User: The target is 4a-hydroxytetrahydrobiopterin dehydratase from Leptospira.

Target sequence: MGSAPRLLSVEELRKELPQFWVIVNNMNEPKIQRIYNLKKYADCVSLVSDLGKLADEMDHHPEILLTYGSVKVEIFTHSLNGISNFDLEYAKSADRLFELNF

Starting binder sequence: GVESKEIDLGKGRLDLEVEVDEDGRLRIRAFLDFEEEEEEEEENEEIIERLEERFEEFKEQVSGQLTEEQLEELEEFLEQILEIVEEYLEENQ

In silico complex, binder last:
């Protein structure tokens, strides 16, 4: 059993959010998202697969949009209707995965 | 110092912040807020053109504080924001 998620303040997000992750508030549903651009569609598919495995490992799952040349990752914590430490950890881990493999 | 800019998108707002910390690292923060859905007469292309113009203004505003590498990183981040806004506008046509 993991710990419970904790909402992050705007101050904490400004300090800790990784580069290229954007805070997007759509109709009072704040989330963080990043777009990964890759030239080959097959590389985008591979990234989606790795991001899915990461989500299962963390038991915390983003929405992932696969399009030609890009993968958009969007995550927040539904139970808190906000951005939590779990979302931040996912963002950092996703970036490390991308940097190491792509 | 933190440099910031607020950009009106008609259907939303973008707040940008740029800071070079004590270690000389560039931090860019962006907050997109699409809280209000009111009918707008402005075309999506006009919104994008304004956003691009404001991005050029912001780059000039901060350029004296950034290295060339940091300006390139900022440009990459702004391009991503443009893509996010374009997707939002297409989705909500």
């Amino acid at each position: 059993m993991g710990s419970a998620p904790r909402l992050l303040s705007v101050e904490e997000l400004r300090k800790e959010l990784p580069q290229f992750w954007v805070i997007v508030n759509n109709m009072n549903e704040p989330k963080i998202q990043r777009i990964y651009n890759l030239k080959k569609y097959a590389d985008c598919v591979s990234l989606v697969s790795d991001l899915g495995k990461l989500a299962d490992e963390m038991d915390h799952h983003p929405e992932i949009l696969l399009t030609y040349g890009s993968v958009k990752v969007e995550i927040f914590t539904h139970s808190l209707n906000g951005i939590s430490n779990f979302d931040l950890e996912y963002a950092k881990s996703a970036d490390r995965l991308f940097e190491l493999n792509f | 110092g933190v440099e910031s800019k607020e950009i009106d998108l008609g259907k939303g707002r973008l707040d940008l912040e740029v800071e070079v910390d004590e270690d000389g690292r560039l931090r860019i923060r962006a907050f997109l807020d699409f809280e209000e859905e009111e009918e707008e007469e402005e075309e999506n292309e006009e919104i994008i053109e304004r956003l691009e113009e404001r991005f050029e203004e912001f780059k000039e505003q901060v350029s004296g504080q950034l290295t060339e590498e940091q300006l390139e990183e900022l440009e990459e981040f702004l391009e991503q924001i443009l893509e996010i806004v374009e997707e939002y506008l297409e989705e909500n046509q």

Reply: All structures and binding effects discussed here are computed, and none has been measured.

User: The first step is F31->Y/E83->D. Binder strand residue F31 rests on target I23 and N25, and helix residue E83 on target I35. What happens?

Reply: The predicted effect is neutral, so the starting design remains the current lead. Y31 keeps both contacts, while the shorter D83 hardly reaches target I35, suggesting that this contact matters little.

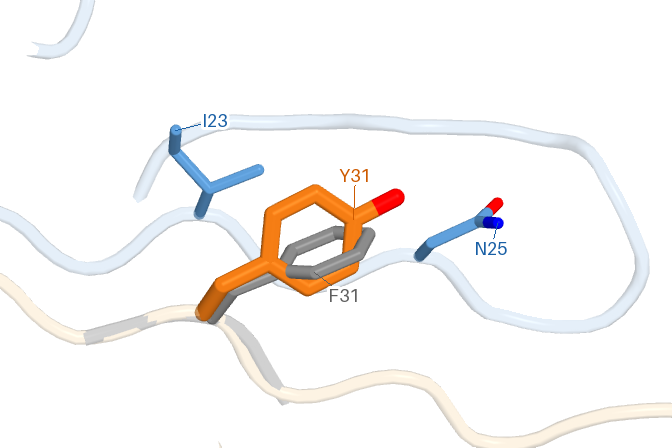
F31->Y beside target I23 and N25, with the old side chain gray, the new one orange and target residues blue. In every panel, a dashed line is a polar contact in that particular model; a bond that most other predictions lack is treated as absent in the text.

User: What about L26->F/E83->S? Binder strand residue L26 makes a backbone hydrogen bond to target Q19, and E83 touches target I35.

Reply: No change in affinity is expected, and neither mutation is kept. F26 only grazes target Q19, as S83 does target I35, so both original contacts appear dispensable.

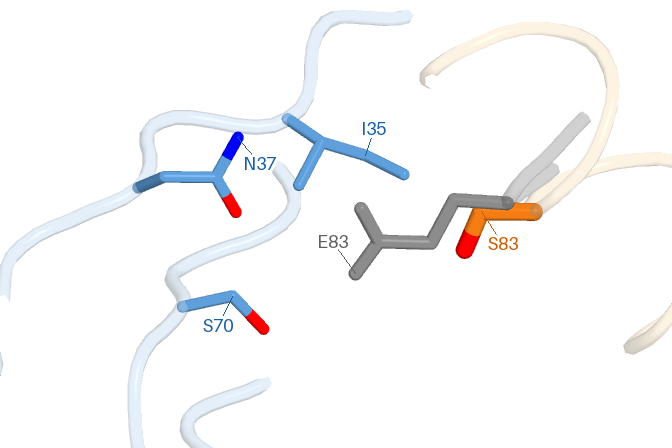
E83->S with target I35, N37 and S70.

User: Next is L32->V/Q80->R. Binder strand residue L32 lies against target V22 and V24. Helix residue Q80 touches target I35 and hydrogen-bonds to the backbone of target F20 and I35.

Reply: The predicted effect is strongly negative, and the pair is dropped. V32 keeps the backbone pairing with target I23 and N25 but loses target V22. R80 trades both backbone bonds for a bond to target N37. Either reduced hydrophobic burial or the missing bonds could be responsible.

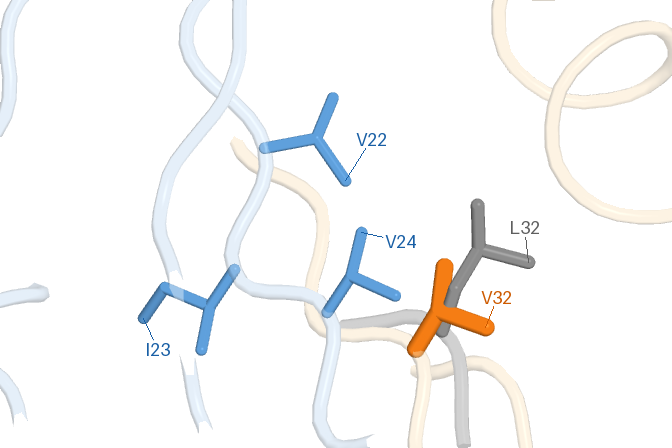
L32->V with target V22, I23 and V24.

User: And F34->Q/E35->L? At the binder strand's end, F34 covers target V24, and loop residue E35 hydrogen-bonds to target N25.

Reply: Predicted affinity holds level, so the current lead stays. Q34 loses target V24 but still bonds to the backbone of target N25 and M27, and L35 makes no lasting contact. New hydrogen bonds from binder E91 and N92 to target N26 may compensate.

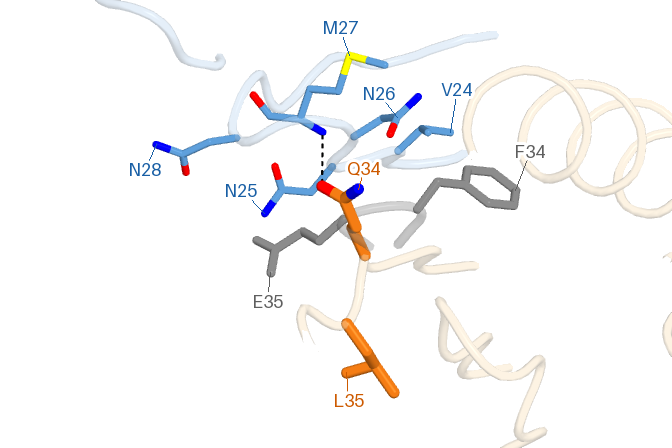
F34->Q/E35->L with target V24, N25, N26, M27 and N28.

User: How does F77->I/Q80->E fare? Binder helix residue F77 sits on target F20 and V22, and Q80 bonds to the backbone of target F20 and I35.

Reply: It is expected to reduce affinity and is set aside. I77 no longer reaches target V22. E80 touches target R34 and I35 but loses the bond to target F20, plausibly because a carboxylate cannot donate a hydrogen bond as an amide can. Both changes may contribute.

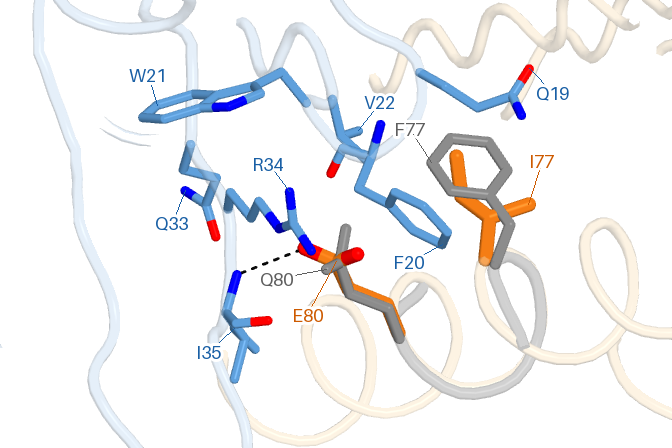
F77->I/Q80->E with target Q19, F20, W21, V22, Q33, R34 and I35.

User: Take F31->Y/F77->Y. Binder F31 contacts target I23 and N25, and F77 contacts target F20 and V22.

Reply: Here the predicted effect is negative, leaving the current lead in place. Both tyrosines keep those contacts, and Y77 adds a hydrogen bond to the backbone of target W21. Since F31->Y was tolerated earlier, Y77 is the likelier cause; burying its hydroxyl may cost more than the bond returns.

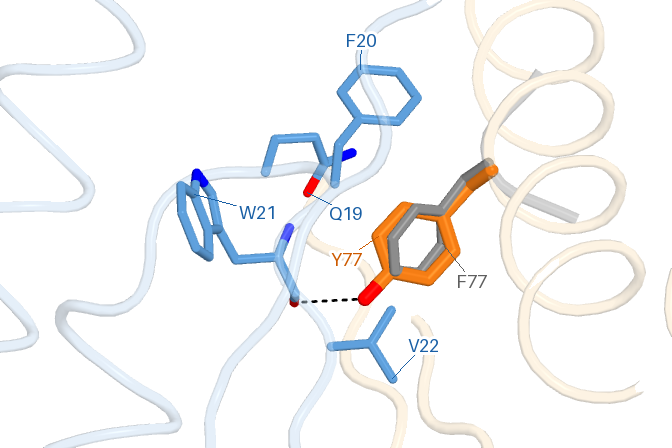
F77->Y with target Q19, F20, W21 and V22.

User: What about D15->L/L32->I? Binder D15, on a neighboring strand, has no stable target contact, while L32 lies on target V22 and V24.

Reply: This pair is expected to enhance affinity and becomes the current lead. I32 retains both valine contacts and the backbone pairing, L15 brushes target R14, and binder F31 shifts from target N25 toward R14. Beta-branched isoleucine may steady the strand while reaching farther than valine, and leucine also suits strands better than aspartate. Their shares cannot be separated.

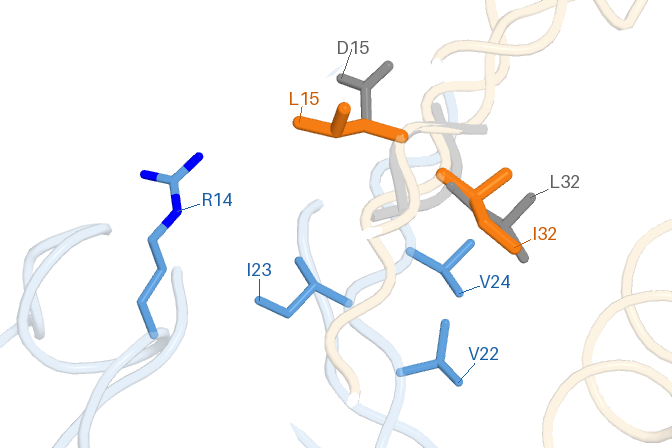
D15->L/L32->I with target R14, V22, I23 and V24.

User: Now A30->Y/I84->V. Binder strand residue A30 touches target V22 and pairs with the backbone of target I23. Helix residue I84 meets target V22 and Q33.

Reply: The predicted effect is strongly negative, and both are discarded. No reliable bound arrangement emerges, so the new contacts are unknown. Tyrosine may be too large for alanine's space, or valine too short, but both ideas are speculative.

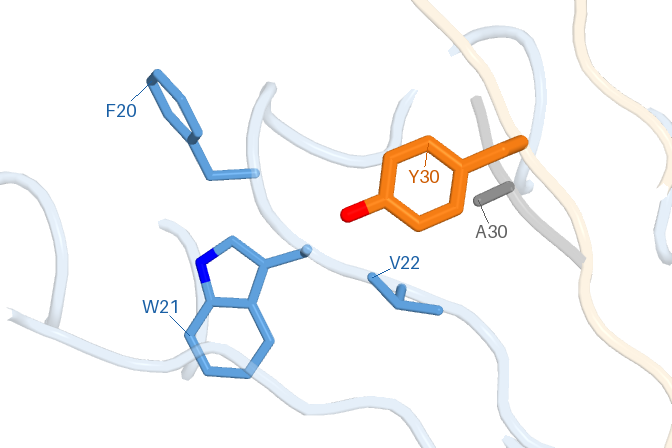
A30->Y with target F20, W21 and V22.

User: And F31->M/E83->R? Binder F31 now touches target V10, R14 and I23, and E83 touches target I35.

Reply: Affinity is expected to stay about the same, so neither is adopted. M31 contacts only target I23, while R83 keeps target I35 and hydrogen-bonds to target S70. Binder position 83 apparently tolerates either charge, and position 31 may not need a ring.

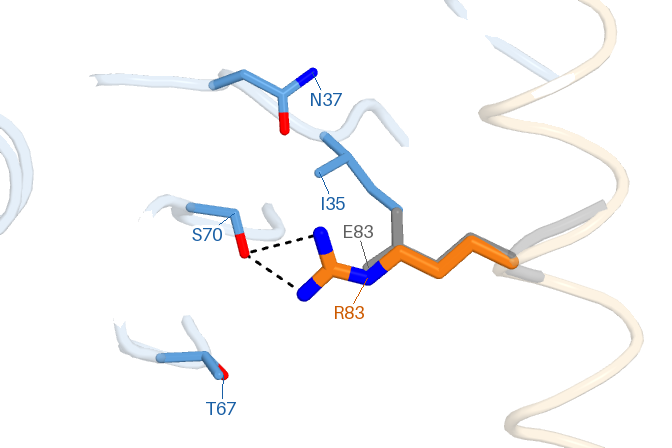
E83->R with target I35, N37, T67 and S70.

User: Next comes I32->M/E73->W. Binder I32 covers target V22 and V24. Helix residue E73 hydrogen-bonds to target Q19 and rests on target F20.

Reply: That is expected to reduce affinity sharply, and the current lead stands. M32 keeps the same partners, while W73 lies against target Q19 and F20 without the hydrogen bond. Losing that bond or making the strand residue more flexible could hurt, though the contacts hardly explain so large a drop.

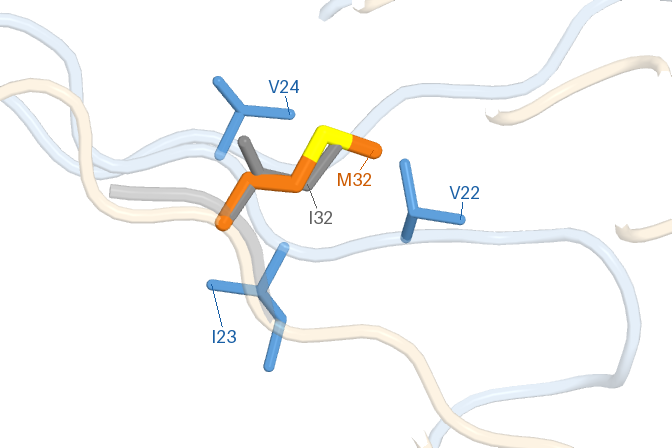
I32->M with target V22, I23 and V24.

User: What does E17->Q/E83->N do? Binder strand residue E17 forms a salt bridge with target R14, and E83 contacts target I35.

Reply: Its predicted effect is strongly negative, so it is not kept. Q17 makes only a hydrogen bond to target R14, binder F31 loses contact with that arginine, and N83 scarcely meets target I35. Other short residues were tolerated at binder position 83, which tentatively points to a disturbance around target R14.

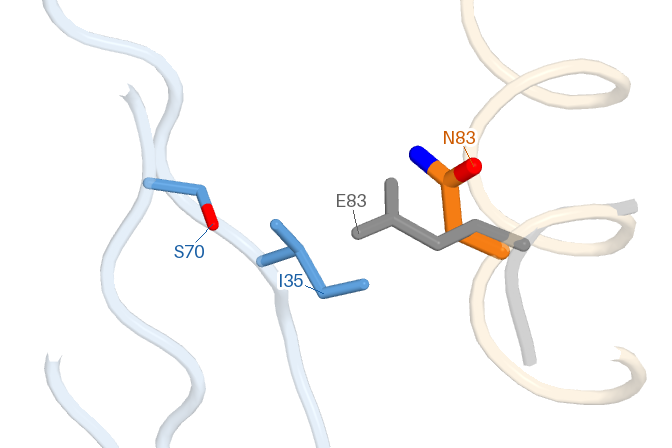
E83->N with target I35 and S70.

User: Consider F34->L/Y88->R. Binder F34 lies on target V24 and N26, while helix residue Y88 only skims target N26 and M27.

Reply: The pair is expected to reduce affinity and is left behind. L34 keeps its backbone bonds but loses both side-chain contacts. R88 touches target N26, hydrogen-bonds to target Q33 and forms a salt bridge with target E74, yet sits near the positive target K72. Because glutamine was tolerated at binder position 34, that repulsion is a plausible cause.

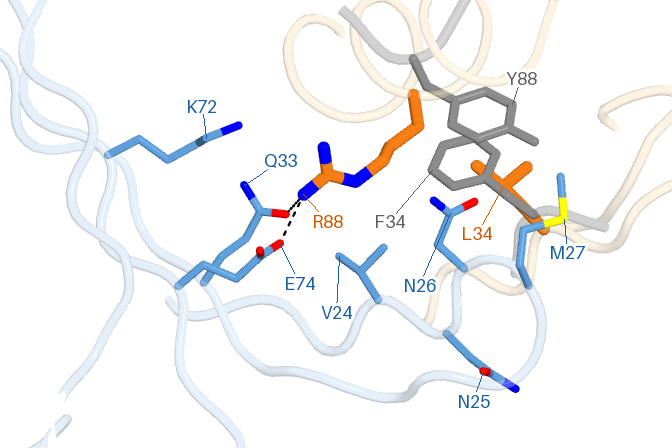
F34->L/Y88->R with target V24, N25, N26, M27, Q33, K72 and E74.

User: How about A30->P/I84->L? Binder A30 touches target V22 and pairs with the backbone of target I23, and I84 contacts target V22 and Q33.

Reply: A large negative effect is predicted, and the current lead is retained. P30 still touches target V22 but loses the pairing, as proline has no backbone NH to donate. L84 shifts from target V22 to V24. Broken strand pairing is a likely reason, although the leucine may share responsibility.

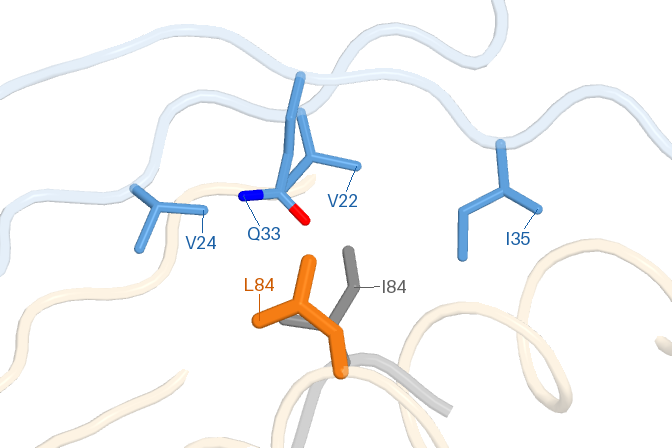
I84->L with target V22, V24, Q33 and I35.

User: Then Q80->E/I84->M. Binder Q80 bonds to the backbone of target F20 and I35, and I84 rests on target V22 and Q33.

Reply: This is expected to reduce affinity greatly, so both are rejected. E80 merely touches target F20 and loses both bonds. M84 keeps the old contacts and extends to target R34 and I35, but that wider coverage apparently cannot replace the amide's hydrogen bonds, and may itself fit poorly.

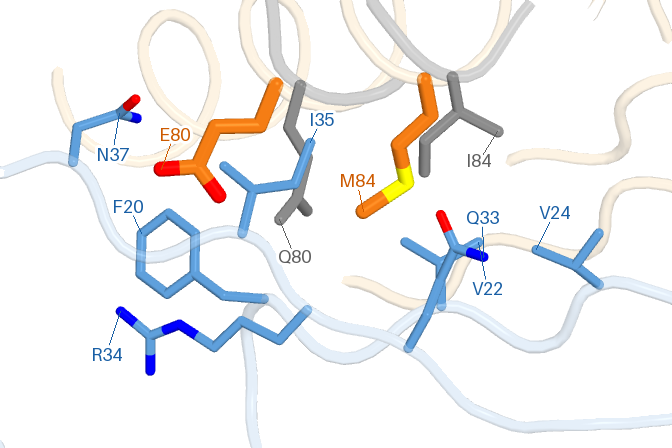
Q80->E/I84->M with target F20, V22, V24, Q33, R34, I35 and N37.

User: What about R29->F/F31->I? Binder strand residue R29 lies against target R14 and hydrogen-bonds to its backbone. F31 contacts target V10, R14 and I23.

Reply: The predicted effect is positive, making this the current lead. F29 spreads over target V10, L13, R14 and I23, while I31 touches just target I23. The ring probably buries a largely hydrophobic patch between the target's helix and strand, and it replaces a positive charge beside target R14. The smaller I31 may make room, so the credit goes to the pair.

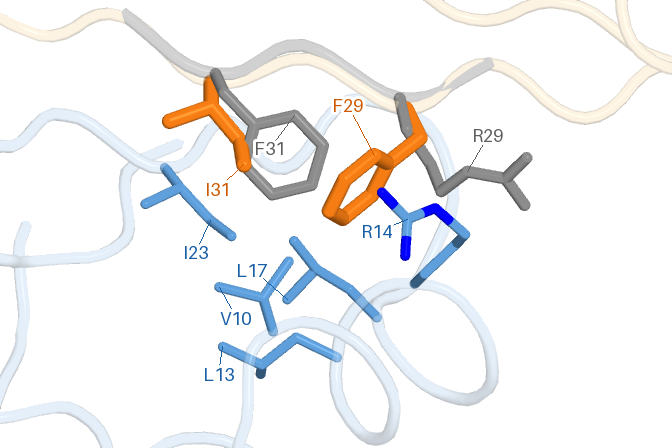
R29->F/F31->I with target V10, L13, R14, L17 and I23.

User: Next is D33->E/E87->D. Binder strand residue D33 hydrogen-bonds to target N25, and helix residue E87 forms a salt bridge with target K72.

Reply: The predicted effect is neutral, and neither carries forward. E33 barely reaches target N25, while D87 preserves the salt bridge, suggesting that either acid can serve there.

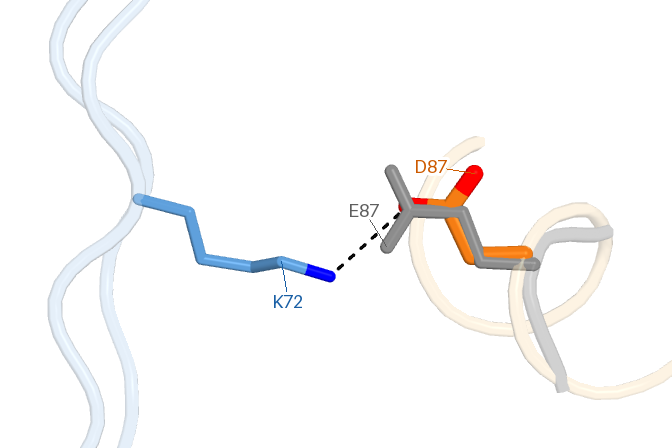
E87->D with target K72.

User: And L9->I/D33->E? Binder loop residue L9 makes no consistent target contact, and D33 bonds to target N25.

Reply: Expected affinity is essentially unchanged, as is the current lead. I9 also lacks a steady contact, and E33 again loses the bond to target N25, which therefore seems to contribute little.

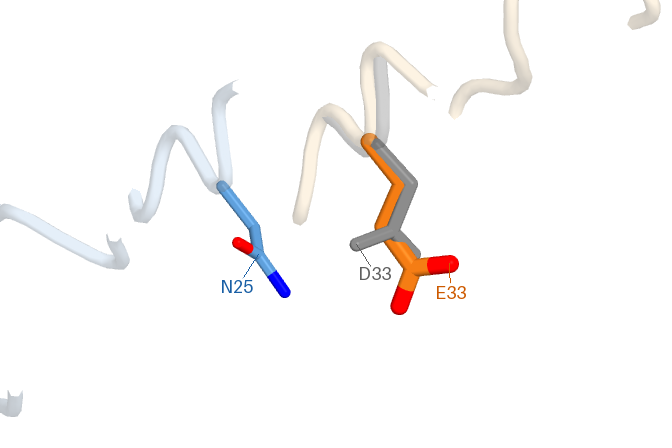
D33->E with target N25.

User: How does E17->L/I28->T do? Binder E17 has its salt bridge with target R14. Strand residue I28 touches target Q19 and makes a backbone hydrogen bond to it.

Reply: No appreciable effect is predicted, and the pair is not adopted. L17 only brushes target R14, and T28 grazes target Q19 and F20. The salt bridge thus looks dispensable here, perhaps because binder F29 now covers that arginine. Its loss alone may not explain the earlier E17->Q/E83->N result.

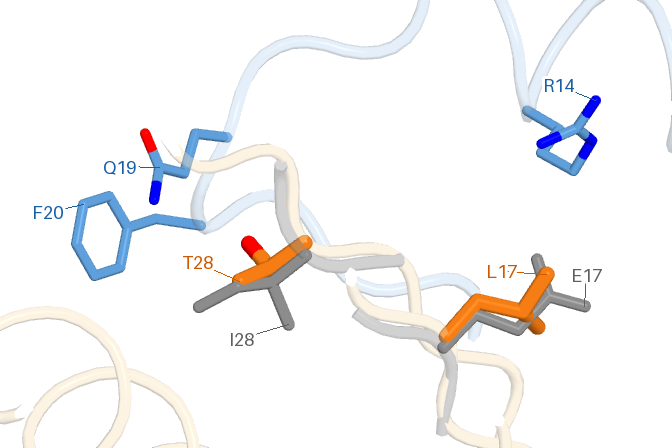
E17->L/I28->T with target R14, Q19 and F20.

User: What about I28->L/I31->T? Binder I28 contacts and bonds to target Q19, and I31 rests on target I23.

Reply: Predicted affinity is about even, so the current lead stays. L28 keeps both interactions with target Q19, and T31 still meets target I23. Similar contacts probably explain the similar result.

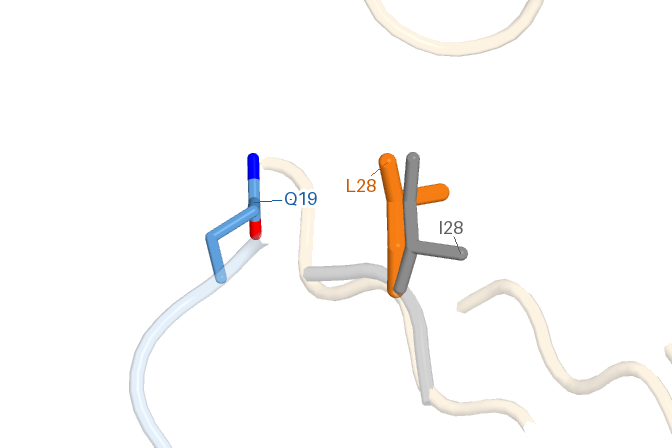
I28->L with target Q19.

User: Which design comes out best, and what does this target want?

Reply: The best carries D15->L/R29->F/F31->I/L32->I. Its interface is confidently modelled, and its predicted effect relative to the start is strongly positive.

Final binder sequence: GVESKEIDLGKGRLLLEVEVDEDGRLRIFAIIDFEEEEEEEEENEEIIERLEERFEEFKEQVSGQLTEEQLEELEEFLEQILEIVEEYLEENQ

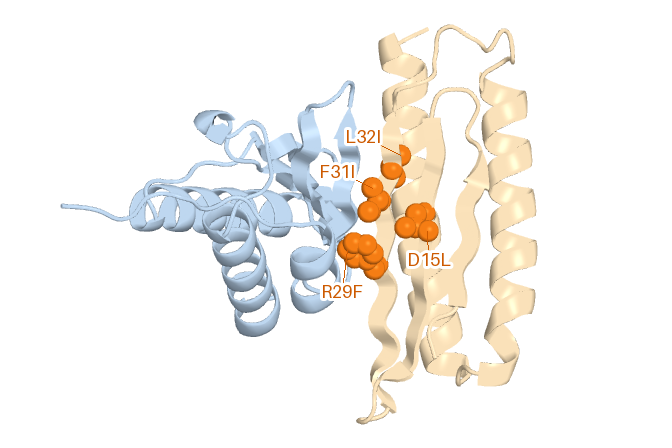
The final complex, with the target pale blue, the binder pale orange and side chains differing from the start as orange spheres.

The predictions favor a binder strand whose positions 30, 32 and 34 pair with the backbone of target I23, N25 and M27. They favor small alanine at binder position 30, isoleucine at 32 over target V22 and V24, and phenylalanine at 29 over target V10, L13, R14 and I23, with a modest side chain at 31.

On the binder helix, they favor F77 against target F20 and V22, I84 against target V22 and Q33, and the Q80 amide bonding to the backbone of target F20 and I35. Binder E73 near target Q19 and an acid at 87 facing target K72 are reasonable to keep. Binder positions 26, 28, 33 and 83 appear more forgiving.

Because mutations came in pairs, individual warnings are inferences. In the binder, the predictions argue against proline or bulk at 30, valine or methionine at 32, tryptophan at 73, isoleucine or tyrosine at 77, a charge at 80, replacing I84, and arginine at 88 beside target K72.